The target was a DUF4160 domain-containing protein.

Target sequence: MPQILRIGPYTIYFWSNENNPLEPIHVHIAEGTPSENATKIWITSTGKTLLSNNSSHIPDRILRKIMRIIESNSAAIIEKWINQFGEIRYFC

Starting nanobody sequence: EVQLLESGGGEVQPGGSLRLSCAASGFTFSIYIMSWYRQAPGKQREWVSTILSNGHTKYAESVKGRFTISRDNAKNTLYLQMSSLRAEDTAVYYCAKLKFNEPGDYGEDNVEYWGQGTLVTVKP

In silico complex, binder last:
Amino acid sequence: MPQILRIGPYTIYFWSNENNPLEPIHVHIAEGTPSENATKIWITSTGKTLLSNNSSHIPDRILRKIMRIIESNSAAIIEKWINQFGEIRYFC
Amino acid sequence: EVQLLESGGGEVQPGGSLRLSCAASGFTFSIYIMSWYRQAPGKQREWVSTILSNGHTKYAESVKGRFTISRDNAKNTLYLQMSSLRAEDTAVYYCAKLKFNEPGDYGEDNVEYWGQGTLVTVKP
Repeated sequence: MPQILRIGPYTIYFWSNENNPLEPIHVHIAEGTPSENATKIWITSTGKTLLSNNSSHIPDRILRKIMRIIESNSAAIIEKWINQFGEIRYFC
Repeated sequence: EVQLLESGGGEVQPGGSLRLSCAASGFTFSIYIMSWYRQAPGKQREWVSTILSNGHTKYAESVKGRFTISRDNAKNTLYLQMSSLRAEDTAVYYCAKLKFNEPGDYGEDNVEYWGQGTLVTVKP
């Protein structure tokens, strides 16, 4: 249920069942299936990205490219988030 | 391999200033959050300041208004400008690459890689 984008072997997603309090908008990046150790990316109010953590140890060069792709798709991701949760706030 | 190399420590009079530098290599500096920590003799290491990849900054209450963290992503370098130095600022200062950028997560458990440290001594 959580997939938003696929970039090669990487799945970009957010969990549809987040509980209160709702976190600022973010996505996870996993190679293959979603996991609890997935890399986490904040989406900013200007549609840019900030790394929260790289817990799944995606090579930095690849991670930077994925972050740019997430930025290019930020409007669609924000729309899906609002559709899912009815509200939005930003880490910054 | 990740390396963090601090420099700029030394002796200074009370009220003086120092600028610390941390040269980073082995990772893509521009996308990671970076921090300074310090350890005074006989005390636990404590958080000093954090800077996000977008330049947003956070400070420990004890250094607000006196210390300024900054970064130069083109040079892969982290800085700490220290002013109005006091005796209690005497410590080994460590550059750190953090695991997480989450609210309130500034303990040592959040550090992924440490530098070797640079000593700052504020003379009595």

All structures and binding changes described here were computed by a structure prediction model, and none was measured.

## Design 1: E102W

E102W replaced a CDR3 glutamate that formed a salt bridge with target K40, hydrogen-bonded to S52 and lay against W42, near the like-charged E23. By the model, the variant was far less likely to bind than the starting design, which remained the current lead. It could not be placed reliably. Tryptophan probably failed to replace the carboxylate's polar interactions with the target's strands.

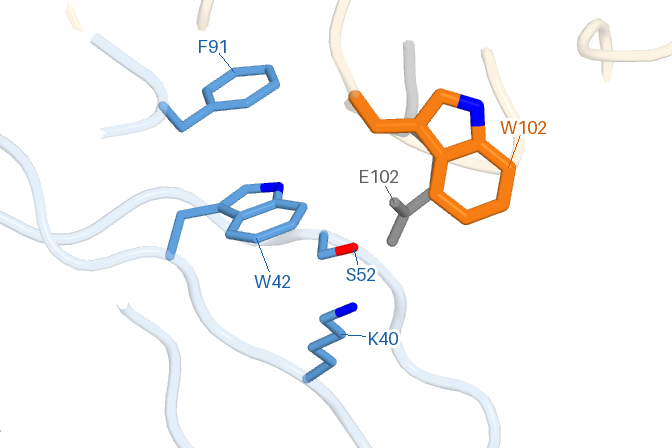
E102W is shown with the old side chain gray, the new one orange, and target K40, W42, S52 and F91 blue. These views use one predicted model apiece and draw its polar contacts as dashes; the discussion ignores those that don't recur across predictions.

## Design 2: F100Y/N101Y

Two CDR3 residues became tyrosine. F100 had touched target N53, while N101 had made backbone hydrogen bonds to target W42 and S52 and rested against S52 and F91. The predicted likelihood of binding was about the same, and neither substitution was kept. Y100 still met N53, and Y101 held S52 and F91 but lost the W42 bond. Backbone pairing with S52 may have helped the loop tolerate the rings.

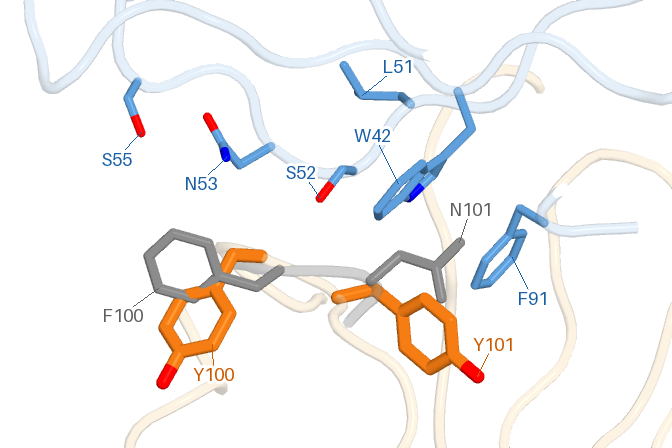
F100Y/N101Y is shown with target W42, S52, N53 and F91.

## Design 3: N101D

N101D put a negative charge on the residue that contacted target W42, S52 and F91. The model rated this design far less likely to bind than the current lead and found no dependable pose. Since aspartate closely matches asparagine in shape, the likely cost was placing a charge beside aromatic rings and the binder's own E102.

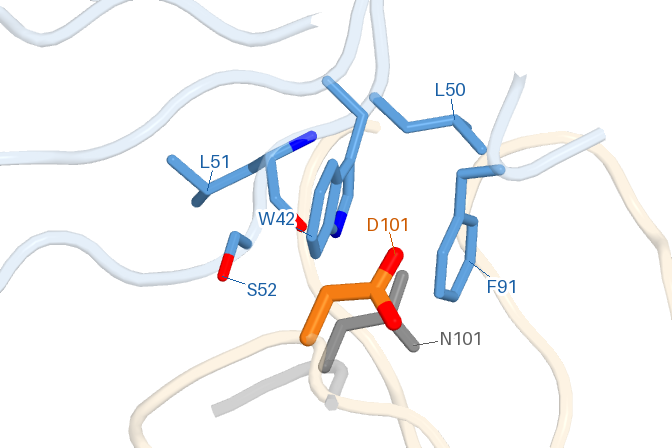
N101D is overlaid on the earlier pose, beside target W42, S52 and F91.

## Design 4: F27K/F100Y

This pair changed F27 in CDR1, which grazed target D60, and F100, which lay against target N53. Binding became far less likely in the prediction, and the arrangement of the complex was uncertain. Lysine may have disturbed CDR1, where a phenylalanine at this position commonly points inward, but the two effects were not separated.

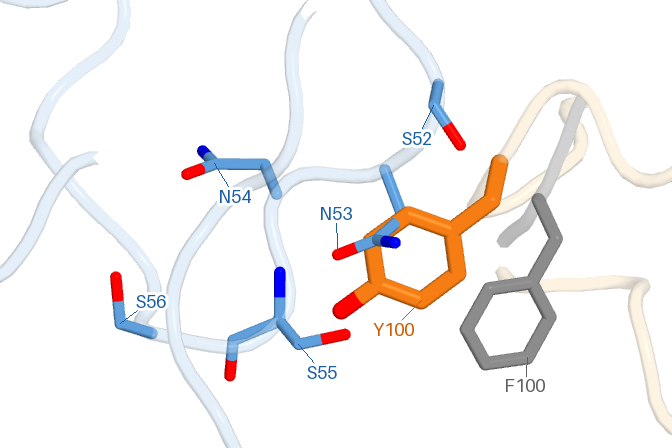
F100Y is overlaid on the earlier pose, beside target residues S52 through S56.

## Design 5: I31Q

I31Q altered a CDR1 isoleucine that sat against L63 and R64 on a target helix. The result was far less likely to bind, by the model, and gave no trustworthy contacts. A polar amide was probably a poor match for the leucine and the nonpolar stem of the arginine.

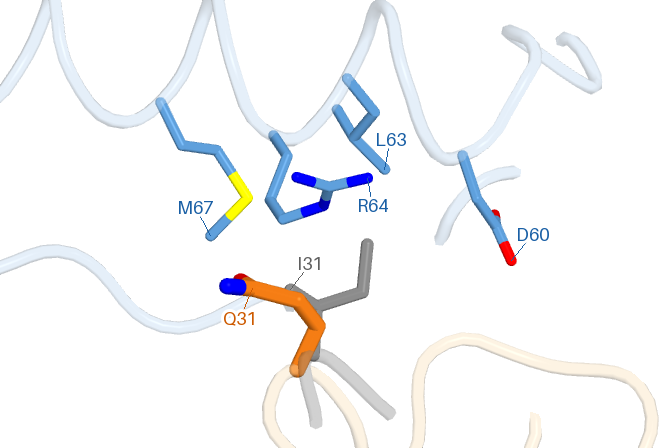
I31Q is shown with target D60, L63, R64 and M67.

## Design 6: F100M

F100M exchanged the ring lying against target N53 for a flexible, unbranched side chain. The model judged this design more likely to bind, and it became the current lead. M100 touched the same asparagine, so the contacts did not explain the gain.

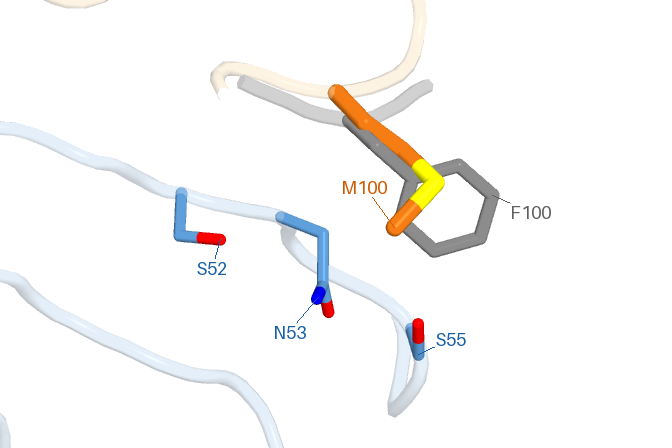
F100M is shown with target S52, N53 and S55.

## Design 7: F27T

F27T replaced the phenylalanine at the edge of target D60. Compared with the current lead, the variant was predicted to be far less likely to bind. No reliable complex emerged. Because F27 had so little contact with the target, its ring probably supported CDR1 from within, a role that would also fit the result with lysine in design 4.

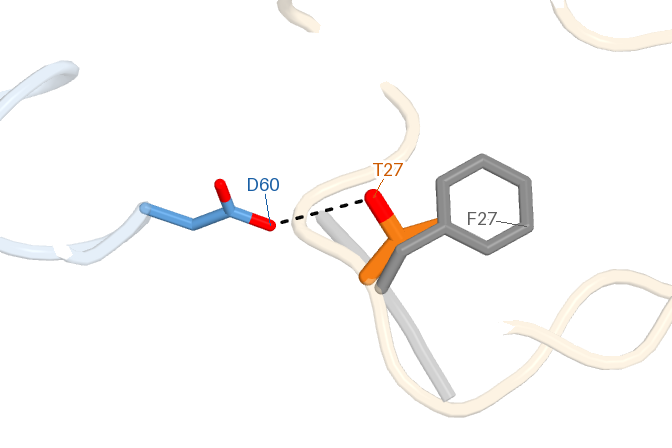
F27T is shown with target D60.

## Design 8: T28L

T28L enlarged a CDR1 residue that touched target D60 and made a backbone hydrogen bond to it. The modelled likelihood of binding rose, making T28L/F100M the current lead. L28 preserved both interactions and also reached target R64, one helical turn along. Extra nonpolar contact with the arginine's stem plausibly supplied the benefit.

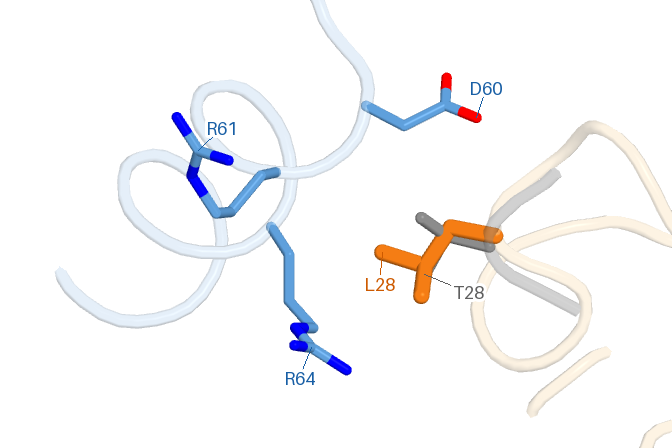
T28L is shown with target D60, R61 and R64.

## Design 9: L52V/E102Y

L52V shortened a CDR2 residue that brushed target L50, F91 and C92, while E102Y replaced the glutamate engaging target K40, W42 and S52. Together they left the nanobody far less likely to bind, according to the model. V52 settled against L50 and Y102 against W42, but the K40 salt bridge and S52 hydrogen bond were gone. Those losses offered a plausible cause, consistent with design 1, although L52V could have contributed.

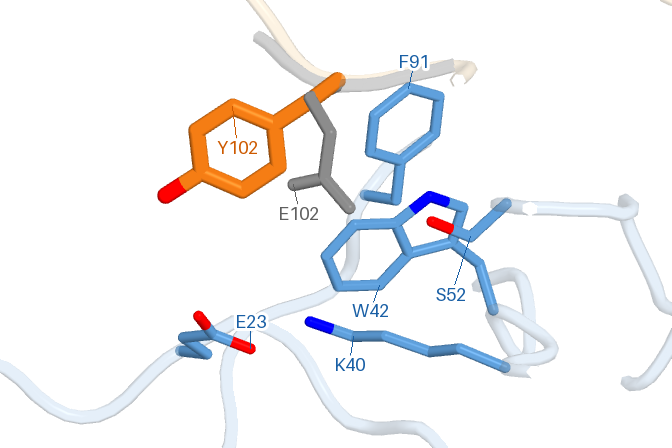
E102Y is shown with target E23, K40, W42, S52 and F91.

## Design 10: I31V

I31V removed one carbon from the isoleucine, which in the current lead contacted target D60, L63 and R64. The model found binding far less likely and could not position the variant with confidence. Valine is still hydrophobic, so this result and I31Q together suggested that the helix needed isoleucine's reach and shape as well as its nonpolar character.

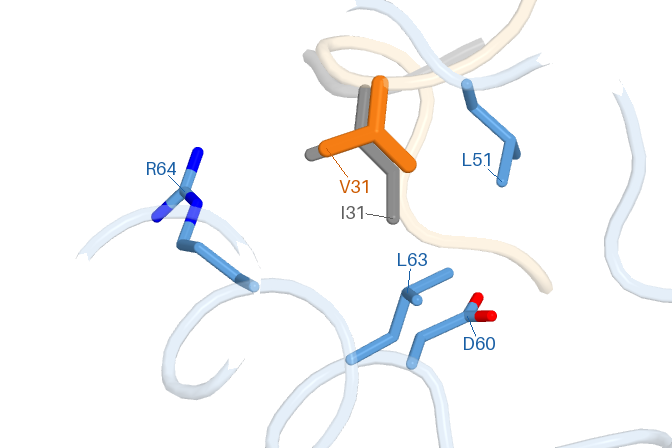
I31V is shown with target L51, D60, L63 and R64.

## Design 11: L28E/K99S

L28E changed the leucine on target D60 and R64, and K99S shortened a CDR3 lysine that skimmed target S52 and N53. This design was less likely to bind, by the model. E28 kept its contacts and added a salt bridge to R64, while S99 stayed peripheral. Binder I31 and L52 gained contact with target M67 and L50, respectively, but binder E102 lost its packing against W42. The new salt bridge apparently did not offset the costs, which could not be assigned to either substitution.

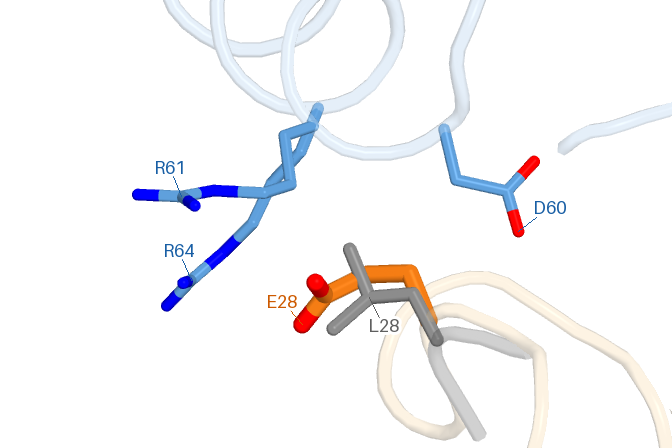
L28E is shown with target D60, R61 and R64.

## Design 12: S53G

S53G removed a CDR2 side chain that only lightly touched target L50. The predicted chance of binding fell below that of the current lead. G53 made the same glancing contact, so the cause may instead have been the flexibility that glycine adds to a loop.

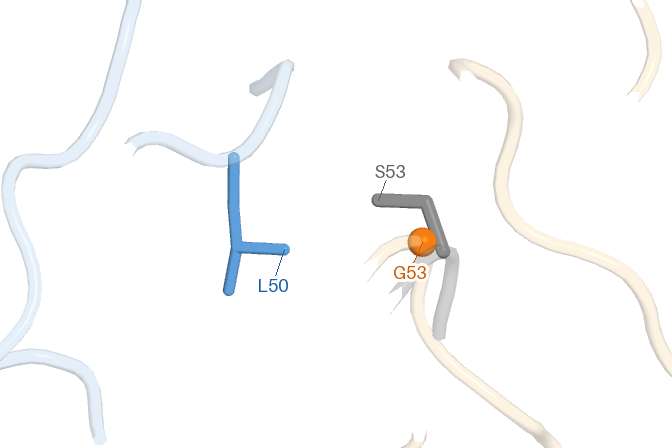
S53G is shown with target L50.

## Design 13: I33T/N110T

Threonine replaced both I33 in CDR1 and N110 in CDR3, neither of which had a lasting contact with the target. By the model, this design was far more likely to bind, and it became the current lead, retaining T28L/F100M.

Neither threonine engaged the target, but other contacts shifted. Binder L52 now lay against target L50, and binder P103 against W42, while M100 and N101 lost their packing against target N53 and S52, respectively. The substitutions probably acted indirectly, by changing how the loops sat, and neither could be credited alone.

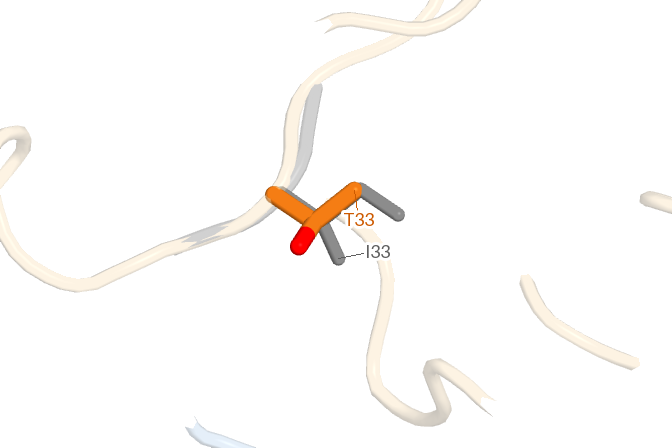
I33T is shown with no target residue close enough to be drawn.

## Design 14: S53Y

S53Y placed a large ring where serine had grazed target L50. Binding was computed to be far less likely, and no convincing pose was found. Tyrosine may have crowded this edge of the site. Taken with S53G, the result suggested a preference for a small residue less flexible than glycine.

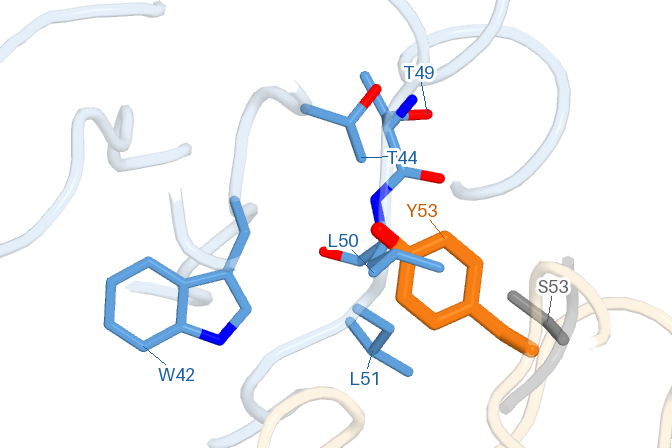
S53Y is overlaid on the earlier pose, beside target W42, T44, T49, L50 and L51.

## Design 15: M100F

M100F restored the starting phenylalanine where methionine now only brushed target S52. The model considered the variant about as likely to bind as the current lead, so M100 stayed. F100 regained target N53, binder L52 reached target F91, and N101 packed against target S52 and hydrogen-bonded to the backbone of L51. These extra contacts brought no predicted gain, and methionine's earlier advantage seemed to depend on the surrounding sequence.

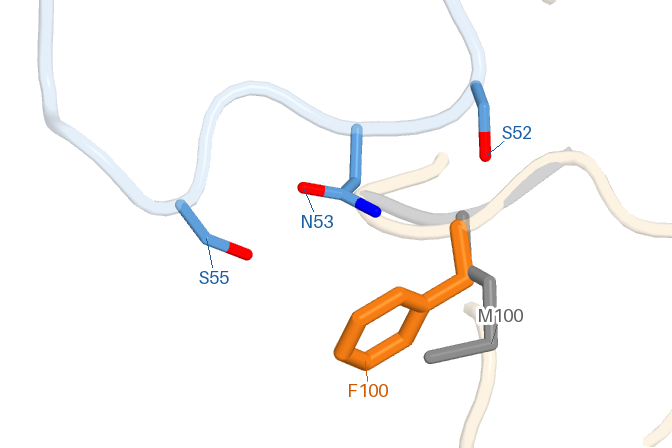
M100F is shown with target S52, N53 and S55.

## Design 16: K99M

K99M removed the charge from a lysine in marginal contact with target S52, N53 and N54. The variant came out far less likely to bind in the model, with its placement unresolved. Such faint contacts did not explain the drop. Lysine may have helped organize CDR3, which would also be compatible with the decline in the design containing K99S.

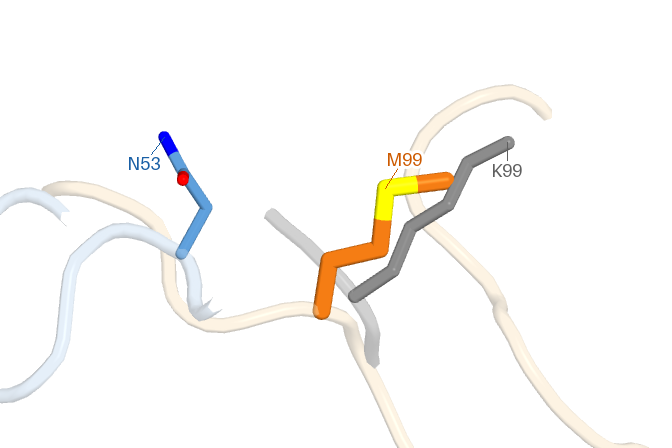
K99M is overlaid on the earlier pose, beside target N53.

## Design 17: N101Y

N101Y replaced the asparagine that made backbone hydrogen bonds to target W42 and S52 and touched F91. Against the current lead, it was far less likely to bind, by the model, and yielded no reliable structure. Tyrosine had been tolerated beside Y100 in design 2, so room for the ring probably depended on its neighbors and on how the loop sat.

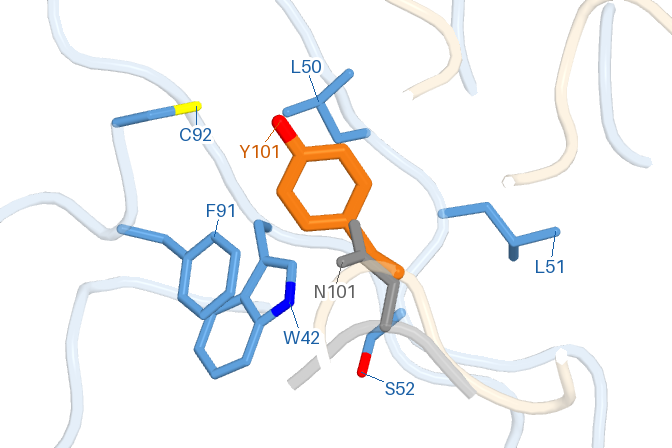
N101Y is shown with target W42, L50, S52 and F91.

## What the predictions favored

Design 13, carrying T28L/I33T/F100M/N110T, was the best overall. Its interface was predicted with confidence, and the model rated it far more likely to bind than the starting nanobody.

Final sequence: EVQLLESGGGEVQPGGSLRLSCAASGFLFSIYTMSWYRQAPGKQREWVSTILSNGHTKYAESVKGRFTISRDNAKNTLYLQMSSLRAEDTAVYYCAKLKMNEPGDYGEDTVEYWGQGTLVTVKP

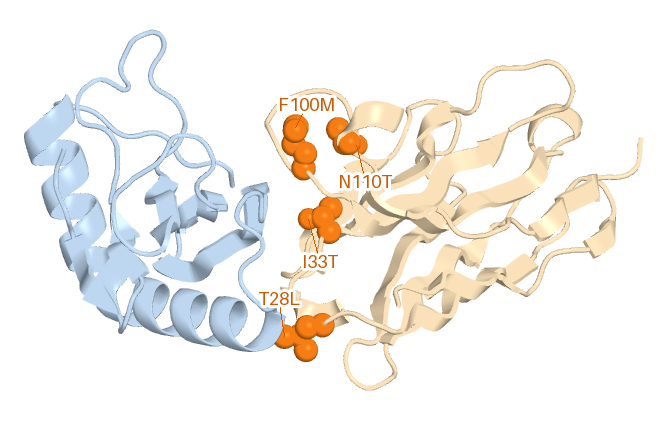
The final complex is shown with the target pale blue, the binder pale orange and the substituted side chains as orange spheres.

Against the target helix bearing D60, L63 and R64, the predictions favored closely fitted nonpolar side chains in CDR1, namely leucine at 28 and isoleucine at 31. Binder Y32, never varied, added a hydrogen bond to D60. In CDR2, L52 and N54 covered target L50, and H56 met target C92.

Along the target's strands, the predictions favored polar residues in CDR3: a neutral asparagine at 101 for backbone bonds to target W42 and S52, and glutamate at 102 to pair with target K40. Binder P103 rested against W42 and F91, while position 100 accepted methionine or phenylalanine.

Outside the main contacts, the model preferred binder F27, S53 and K99, with threonines at 33 and 110 as a pair. It disfavored aromatics at 102, aspartate at 101, a shorter or polar residue at 31, and glycine or tyrosine at 53. Tyrosine at 101 was also best avoided in the final sequence, despite being tolerated in an earlier one.